The chemical problem at this site is one of mixed character. The target, a helix-turn-helix transcriptional regulator from Bacteroidota, presents several arginines, a few acidic residues and scattered hydrophobic side chains. A binder has to accommodate those charges while covering the nonpolar surface between them. All structures and binding effects here come from modelling, and none is an experimental finding.

Target sequence: MKLNNPDLKNDKKQTTSGKKESCTKIIQPVQDALYVLSGKWKLPIIISLTYGNKRFSQMAREIPKITDRMLAKELRELEINQLVKRKVYDSIPVMVEYSLTEYGKTLNPAIDELYKWGVQHRKKIIGKD

Starting 63-residue minibinder: MSFLVKYSKAELRELLEHAKPGYVTEEHRKAIEKAIEESPDDTVEVDDDLRDIVGLIAVGSDN

Here is the predicted structure of the unmutated complex.
């Protein structure tokens, strides 16, 4: 809602109620995405897996300050949401790899935009470039 | 093998107790039990291979 904007497009909408629902139509899907990706660790795990399939121990070292308990919990939630999968190889020693599903990879464009905005935000808050 | 992480023996025993069928082979169980037995104190130093087994059990657990 703008203070001094006579938006003629609002007057031409099929139903006036559609204008009041346009904000809600944006908020809800963004909230759904945030709910699925909630917490400190889900995006770092997804980003780690965009660089290749990983063993549990590799991710535990790559992600600063994550505990093994947290990593296990987050990987389970990502599997339930069909973003991450694991593969158990019948090898000696037994090997387990985690990877993004095809659905999980669809997050890549959104992560790229968050990264770009984060770089700009960091420059504004921390320093000049 | 240059990275070791410490677990308490209690933590490892609890994970084994709650491990779901199909996530732990007998070989996995024996490896963890051997590490518990060989440690001289209340903790176990866990290398990457054992850590991956511990992680698999933890990821597969409902608890």
């Amino acid at each position: 809602m703008k203070l001094n904007n006579p938006d003629l497009k609002n007057d031409k909408k099929q139903t006036t109620s559609g204008k009041k629902e346009s904000c809600t139509k944006i908020i809800q899907p963004v909230q759904d995405a945030l709910y699925v990706l909630s917490g400190k660790w889900k995006l770092p795990i997804i980003i780690s897996l965009t660089y290749g399939n990983k063993r549990f121990s590799q991710m535990a070292r790559e992600i600063p300050k994550i505990t093994d308990r947290m990593l296990a919990k987050e990987l389970r939630e990502l599997e339930i949401n069909q973003l991450v999968k694991r593969k158990v190889y019948d090898s000696i020693p037994v090997m387990v790899e985690y990877s993004l599903t095809e659905y999980g990879k669809t997050l890549n464009p959104a992560i790229d935009e968050l990264y770009k905005w984060g770089v700009q935000h960091r420059k504004k808050i921390i320093g000049k470039d | 093998m240059s990275f070791l992480v410490k677990y308490s023996k209690a933590e490892l025993r609890e994970l084994l107790e709650h491990a779901k069928p199909g996530y732990v082979t007998e070989e996995h169980r024996k490896a963890i039990e051997k590490a518990i037995e060989e440690s001289p104190d209340d903790t176990v130093e866990v290398d990457d291979d054992l850590r991956d087994i511990v992680g698999l059990i933890a990821v597969g657990s409902d608890n």

Most of the starting contacts come from the binder's third helix, with others from its first strand, second helix and loops. Each round mutates the best design so far. Mutations are always in the binder, and target residues are identified as such.

## Round 1

The variant with Phe3 to Trp, Tyr7 to Lys and His28 to Glu is predicted to be a much weaker binder than the starting design. It has no reliable docking position, so only the old contacts can guide us. Phe3 rests on target Arg61, Tyr7 hydrogen-bonds to target Asp68, and His28 lies against target Val94. A carboxylate is an unlikely partner for valine, but any of the three could be responsible.

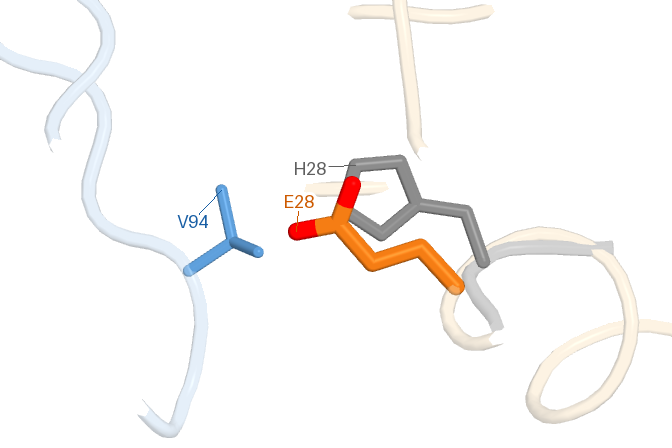
His28 to Glu near target Val94, overlaid on the earlier pose, with the old side chain gray, the new one orange and the target blue. Dashes in these pictures mark polar contacts in a single prediction; the text follows the consensus of the predictions, so the two can differ.

## Round 2

Following Tyr23 to Phe, Asp48 to Ser and Asp49 to Glu, the modelled complex is less stable. Phe23 still leans on target Arg86, but two salt bridges disappear. Ser48 offers target Arg61 only a hydrogen bond, and the longer Glu49 sits against target Pro93 instead of pairing with target Arg55. Poorer charge pairing is a plausible cause.

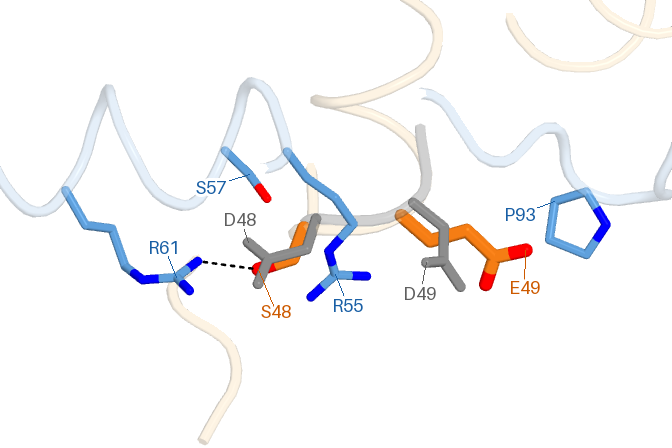
Asp48 to Ser and Asp49 to Glu, with target Arg55, Ser57, Arg61 and Pro93.

## Round 3

With Phe3 to Trp, Asp52 to Ala and Ser61 to Val, the predicted hold on the target is far looser, and no dependable pose emerges. Asp52, on the third helix, forms a salt bridge with target Arg55 and hydrogen-bonds to both the side chain and backbone of target Ser57. Alanine can do none of this, which makes it the leading suspect.

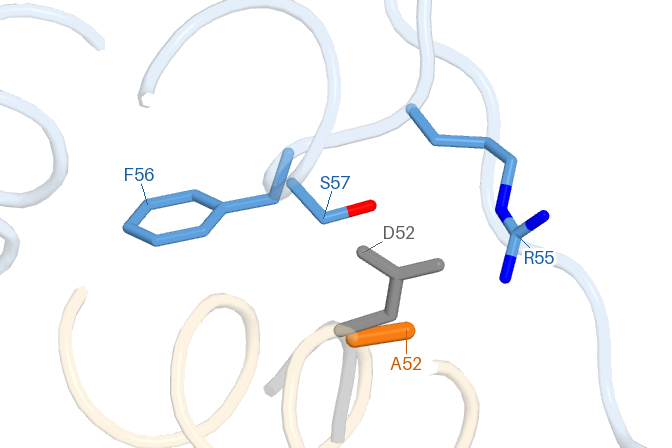
Asp52 to Ala, overlaid on the earlier pose, with target Arg55, Phe56 and Ser57.

## Round 4

The variant with Leu4 to Val, Val59 to Ala and Asp62 to Pro is predicted to bind about as well as the best design so far, which stays in place. Position 4 has no lasting target contact either way. Ala59 touches target Ala72 but no longer reaches target Leu75 or Arg76, and the binder's tail loses its salt bridge and hydrogen bonds to that arginine. Either these contacts are worth little, or new packing of binder Arg51 on target Phe56 and Asp68 compensates.

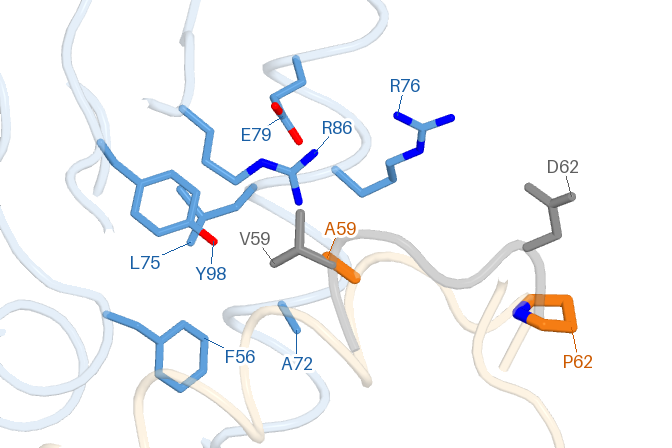
Val59 to Ala and Asp62 to Pro, with target residues including Ala72, Leu75 and Arg76.

## Round 5

After Asp49 to Ala, Asp52 to Glu and Val59 to Ile, the computed complex is much less stable, with no well-defined arrangement. Both aspartates paired with target Arg55. Alanine removes one charge, while glutamate keeps the other on a longer arm that may not suit the hydrogen bonds to target Ser57. Ile59 also adds bulk where valine already meets three target residues.

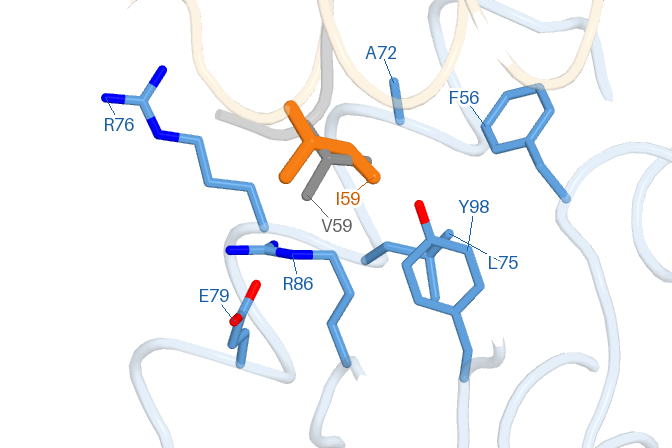
Val59 to Ile, with target residues including Ala72, Leu75, Arg76 and Tyr98.

## Round 6

Judged against the best design so far, the variant with Arg51 to Leu, Leu56 to Tyr and Asp62 to Glu has a looser predicted hold. Leu51 gains contact with target Phe56 but gives up the salt bridge to target Asp68. Tyr56 extends its packing to target Val88, while Glu62 only grazes target Arg76. The added nonpolar contact apparently does not repay the lost polar interactions.

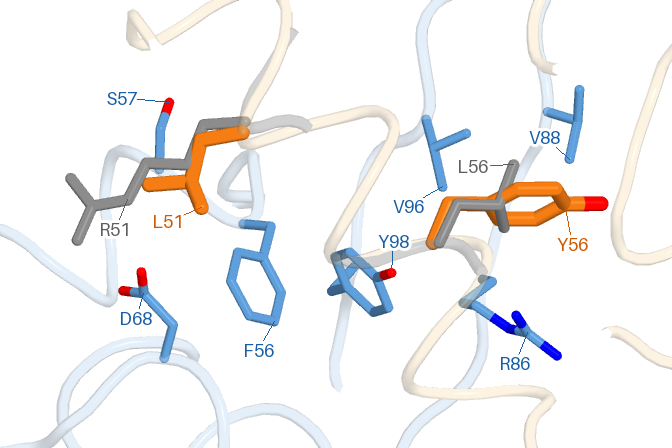
Arg51 to Leu and Leu56 to Tyr, with target residues including Phe56, Asp68, Arg86, Val88 and Val96.

## Round 7

The variant with Phe3 to Tyr, Ser61 to Val and Asp62 to Pro is predicted to be a stronger binder, and all three mutations are carried forward. Tyr3 lies against target Arg61 as phenylalanine did, a natural pairing of ring and cation. Val61 and Pro62 merely brush target Arg76, which now hydrogen-bonds to the backbone of binder Val59. The tail's salt bridge therefore seems dispensable, though no single mutation can take the credit.

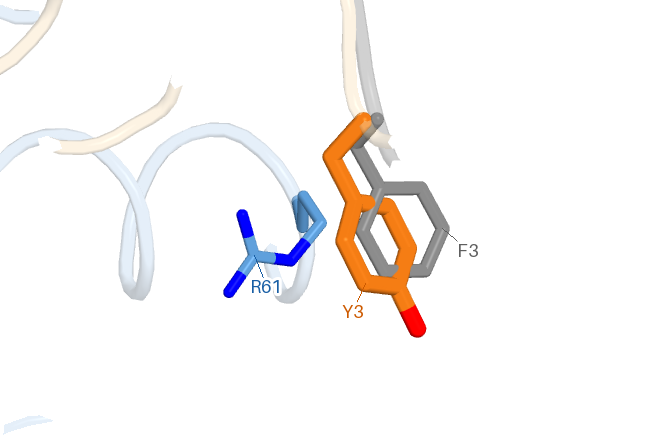
Phe3 to Tyr beside target Arg61.

## Round 8

Following Tyr3 to Trp, Ala58 to Arg and Val61 to Tyr, the predicted complex is less stable than with the best design so far. Neither new ring keeps a steady target contact, so the packing on target Arg61 is lost. Arg58 rests on target Ala72 and makes a backbone hydrogen bond to target Arg76, but brings positive charge close to target Arg69. That repulsion may contribute, even though binder Glu11 now pairs with the same arginine.

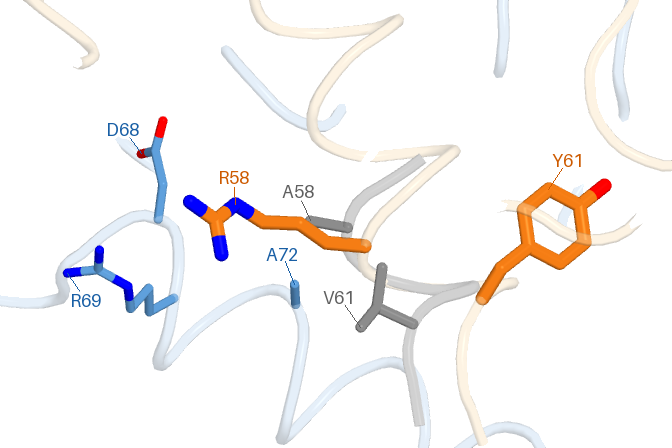
Ala58 to Arg and Val61 to Tyr, with target Asp68, Arg69 and Ala72.

## Round 9

With Tyr3 to Gln, Asp52 to Tyr and Gly55 to Trp, the modelled grip is far looser and the binder finds no convincing pose. Gly55, on the third helix, lies just within reach of target Phe56, Ala72 and Tyr98, so tryptophan probably has no room. The ring at position 3 and the carboxylate at 52 vanish too.

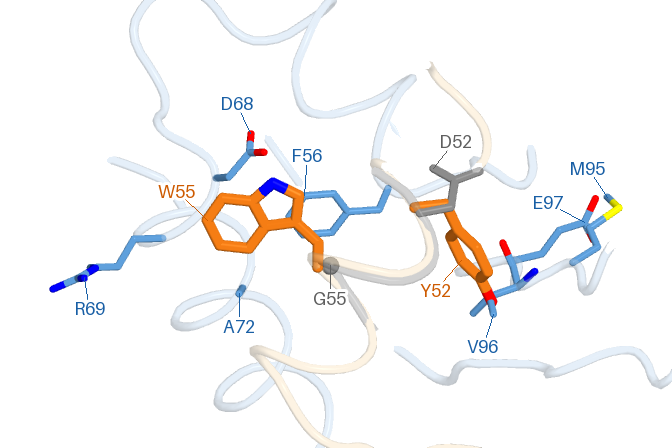
Asp52 to Tyr and Gly55 to Trp, overlaid on the earlier pose, with target residues including Phe56, Ala72 and Val96.

## Round 10

The variant with Gly22 to Phe, Glu27 to Asp and Asn63 to Gln is essentially no different in predicted binding, and is not kept. These positions are peripheral. Phe22 finds no partner, Asp27 loses a glancing contact with target Val94, and Gln63 skims target Lys73 as asparagine did. A hydrogen bond from binder Tyr23 to target Arg86 also goes, at no evident cost.

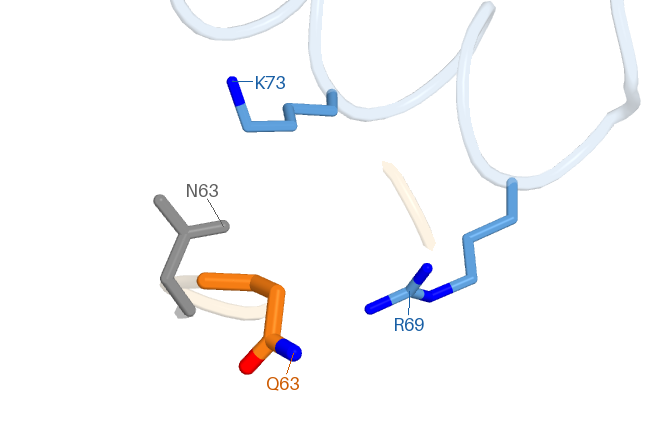
Asn63 to Gln, with target Arg69 and Lys73.

## Round 11

After Tyr3 to Leu, Tyr23 to Ile and Ala58 to Val, the complex is predicted to be much less stable, and its geometry is uncertain. The two loop tyrosines lay against target Arg61 and Arg86, and aliphatic side chains cannot reproduce a ring's attraction to a cation. Val58 also places a branched, less helix-friendly residue beside target Ala72. Any of these could matter.

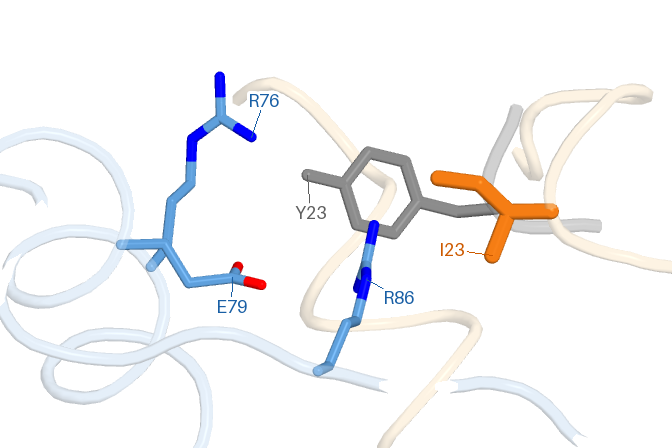
Tyr23 to Ile, with target Arg76, Glu79 and Arg86.

## Round 12

The variant with Tyr3 to Lys, Asp48 to Trp and Pro62 to Asp has a far looser computed hold, with no trustworthy pose. Asp62 simply restores the starting residue, so suspicion falls on the other two. Target Arg61 loses both its aromatic neighbor and its salt-bridge partner, and may face a positive lysine instead.

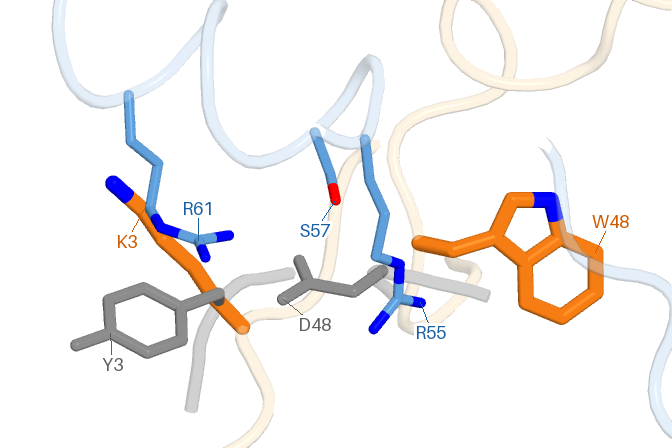
Asp48 to Trp and Tyr3 to Lys, overlaid on the earlier pose, with target Arg55, Ser57 and Arg61.

## Round 13

The variant with Arg51 to Val, Ala58 to Leu and Pro62 to Arg is predicted to be a much weaker binder. It still docks, with Val51 against target Phe56 and Ser57, Leu58 against target Asp68, Arg69 and Ala72, and Arg62 making no steady contact. Target Asp68, however, loses its salt bridge and its packing with binder Tyr7. Covering that carboxylate with leucine while removing its counter-charge is probably costly.

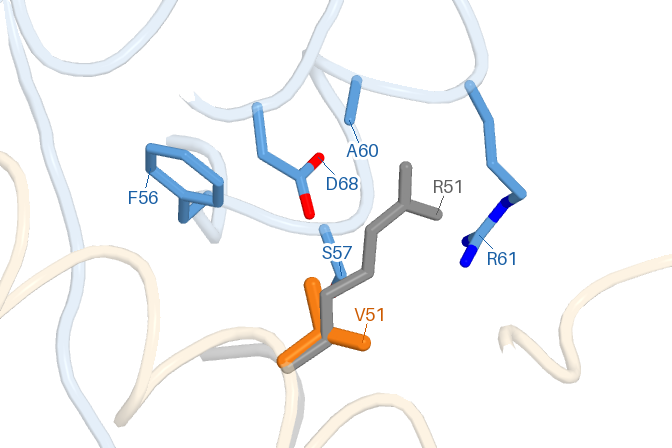
Arg51 to Val, with target residues including Phe56, Ser57 and Asp68.

## Round 14

Following Tyr23 to Phe, Glu27 to Arg and Arg51 to Gln, the modelled complex is less stable. Phe23 stays on target Arg86 without the hydrogen bond, while Arg27 gains a salt bridge to target Asp90 and a hydrogen bond to the backbone of target Ser91. Gln51 hydrogen-bonds to target Asp68 but carries no charge. As in rounds 6 and 13, new contacts seem unable to make up for the Arg51 salt bridge.

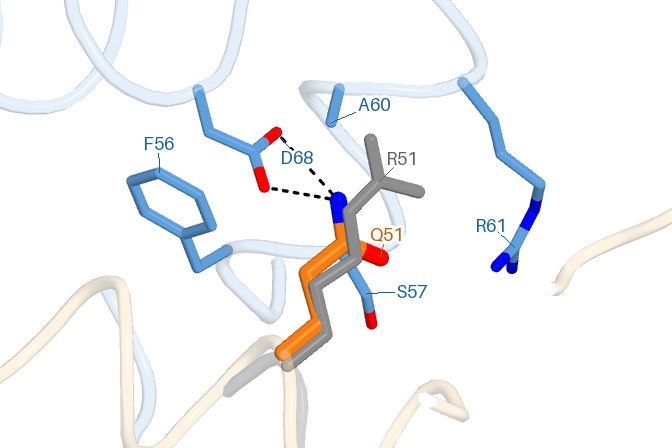
Arg51 to Gln, with target residues including Phe56, Ser57 and Asp68.

## Round 15

With Tyr7 to Asn, Gly22 to Asp and Asp52 to Ile, the predicted hold is far looser, and the binder cannot be placed with confidence. Gly22 had no steady contact to lose. Asparagine is probably too short to stand in for Tyr7 at target Asp68, and isoleucine offers nothing polar to target Arg55 or Ser57.

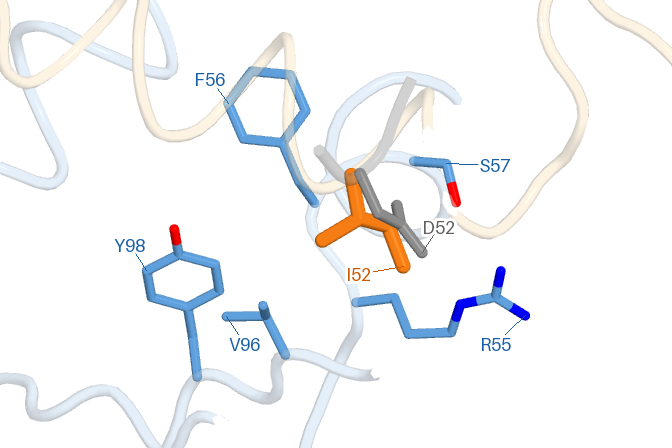
Asp52 to Ile, overlaid on the earlier pose, with target residues including Arg55, Phe56 and Ser57.

## Round 16

The variant with Tyr3 to Ala, Arg51 to Tyr and Leu56 to Arg is predicted to bind far more weakly, and has no settled pose. It removes the ring on target Arg61 and the charge paired with target Asp68. It also swaps a leucine resting on target Val96 for a cation near target Arg86. All three are plausible liabilities.

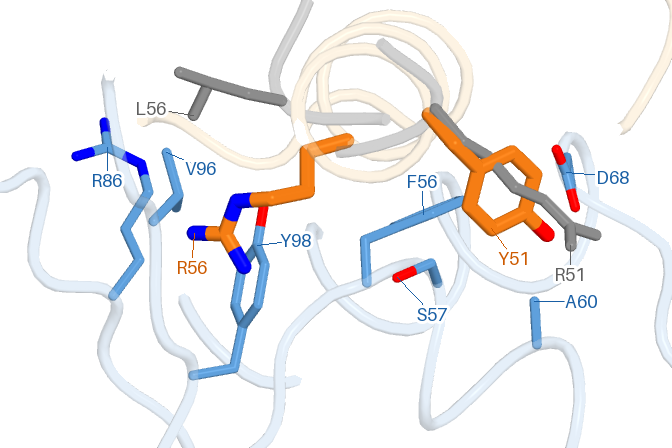
Arg51 to Tyr and Leu56 to Arg, overlaid on the earlier pose, with target residues including Asp68, Arg86 and Val96.

## Round 17

After Lys20 to Gln, Asp48 to Gly and Val59 to Tyr, the computed complex is much less stable, with no clear binding mode. Removing Lys20 should ease repulsion from target Arg76. However, Gly48 forfeits the salt bridge to target Arg61 and may loosen the helix, while tyrosine may overfill the space valine occupies between target Ala72, Leu75 and Arg76.

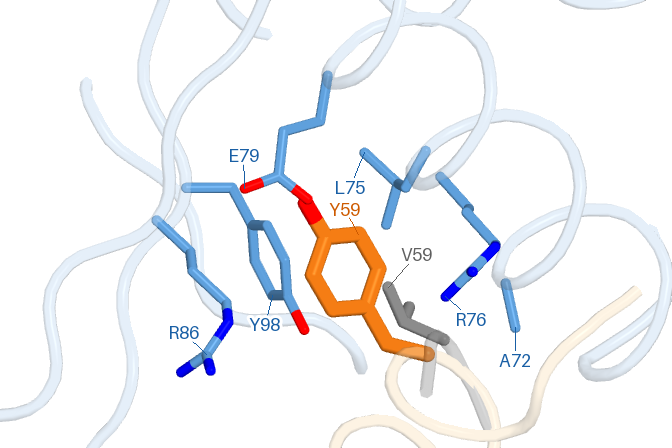
Val59 to Tyr, with target residues including Ala72, Leu75, Arg76 and Tyr98.

## Round 18

Judged against the best design so far, the variant with His28 to Phe, Lys30 to Ala and Ile57 to Val has a firmer predicted hold, and all three mutations are kept. Phe28, on the second helix, lies against target Val94 as histidine did, and a nonpolar ring plausibly suits valine better. Positions 30 and 57 make no steady target contact but could act indirectly. Binder Leu56 regains its packing on target Arg86 while Tyr23 loses its hydrogen bond there, so the credit is hard to assign.

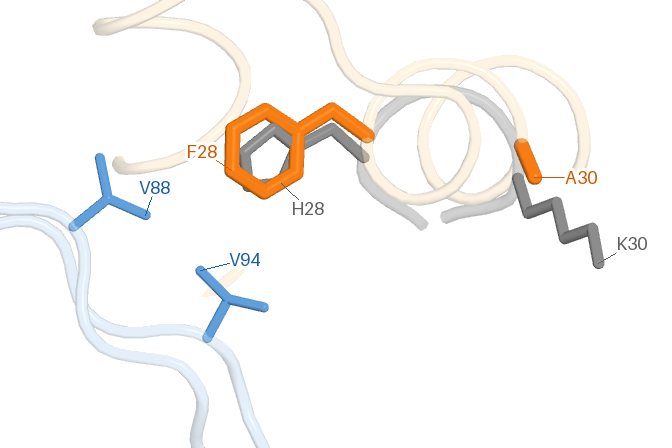
His28 to Phe and Lys30 to Ala, with target Val88 and Val94.

## Round 19

The variant with Tyr7 to Asn, Tyr23 to Phe and Val59 to Ile is predicted to be a much weaker binder than the best design so far. Phe23 still rests on target Arg86, and Ile59 keeps valine's contacts while adding target Tyr98. Asn7 loses both the hydrogen bond and the packing with target Asp68. That is the likeliest cause, although crowding by isoleucine cannot be excluded.

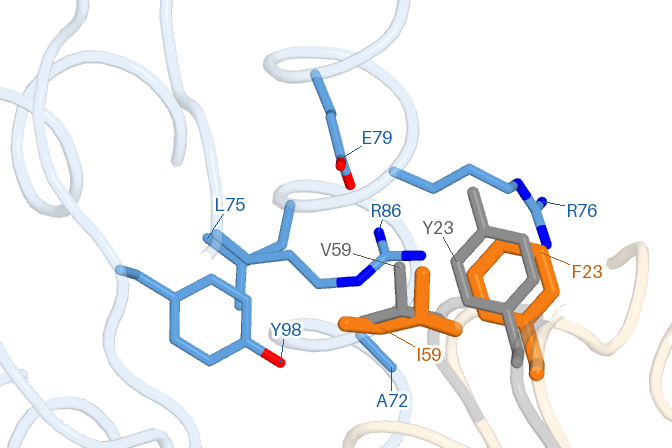
Val59 to Ile and Tyr23 to Phe, with target residues including Leu75, Arg76, Arg86 and Tyr98.

## What this target wants

The best design overall comes from round 18. It carries Phe3 to Tyr, His28 to Phe, Lys30 to Ala, Ile57 to Val, Ser61 to Val and Asp62 to Pro, and is predicted to bind far better than the start, with a confidently modelled interface.

Final sequence: MSYLVKYSKAELRELLEHAKPGYVTEEFRAAIEKAIEESPDDTVEVDDDLRDIVGLVAVGVPN

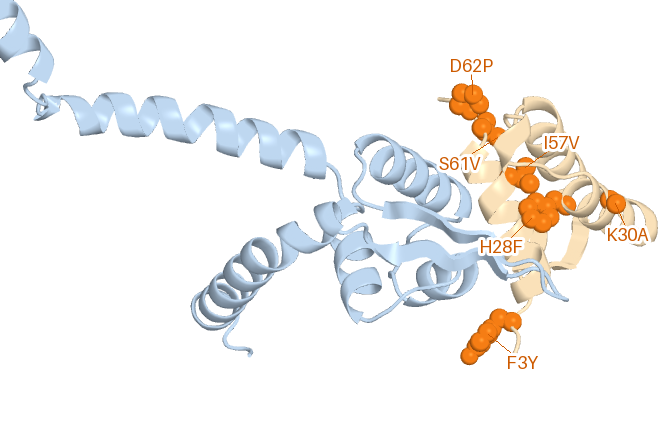
The whole final complex, with the target pale blue, the binder pale orange and side chains that differ from the start as orange spheres.

Since mutations always come in threes, each preference is an inference. The predictions favor a third helix that matches the target's charges: binder Asp48 for target Arg61, Asp49 and Asp52 for target Arg55, and Arg51 for target Asp68. Asp52, which also hydrogen-bonds to target Ser57, looks especially sensitive, since every variant replacing it loses its pose. Further along, the helix appears to need modest side chains: glycine at 55, leucine at 56 against target Arg86 and Val96, alanine at 58, and valine or perhaps alanine at 59.

Around that helix, the predictions favor aromatic rings: binder Tyr3 or Phe3 on target Arg61, Tyr7 on target Asp68, Tyr23 on target Arg86 and Phe28 on target Val94. The tail needs no salt bridge to target Arg76. What the predictions disfavor is trading the central charge pairs for extra packing, removing those rings, adding cations beside the target's arginines, and putting bulky side chains at positions 55, 58 or 59.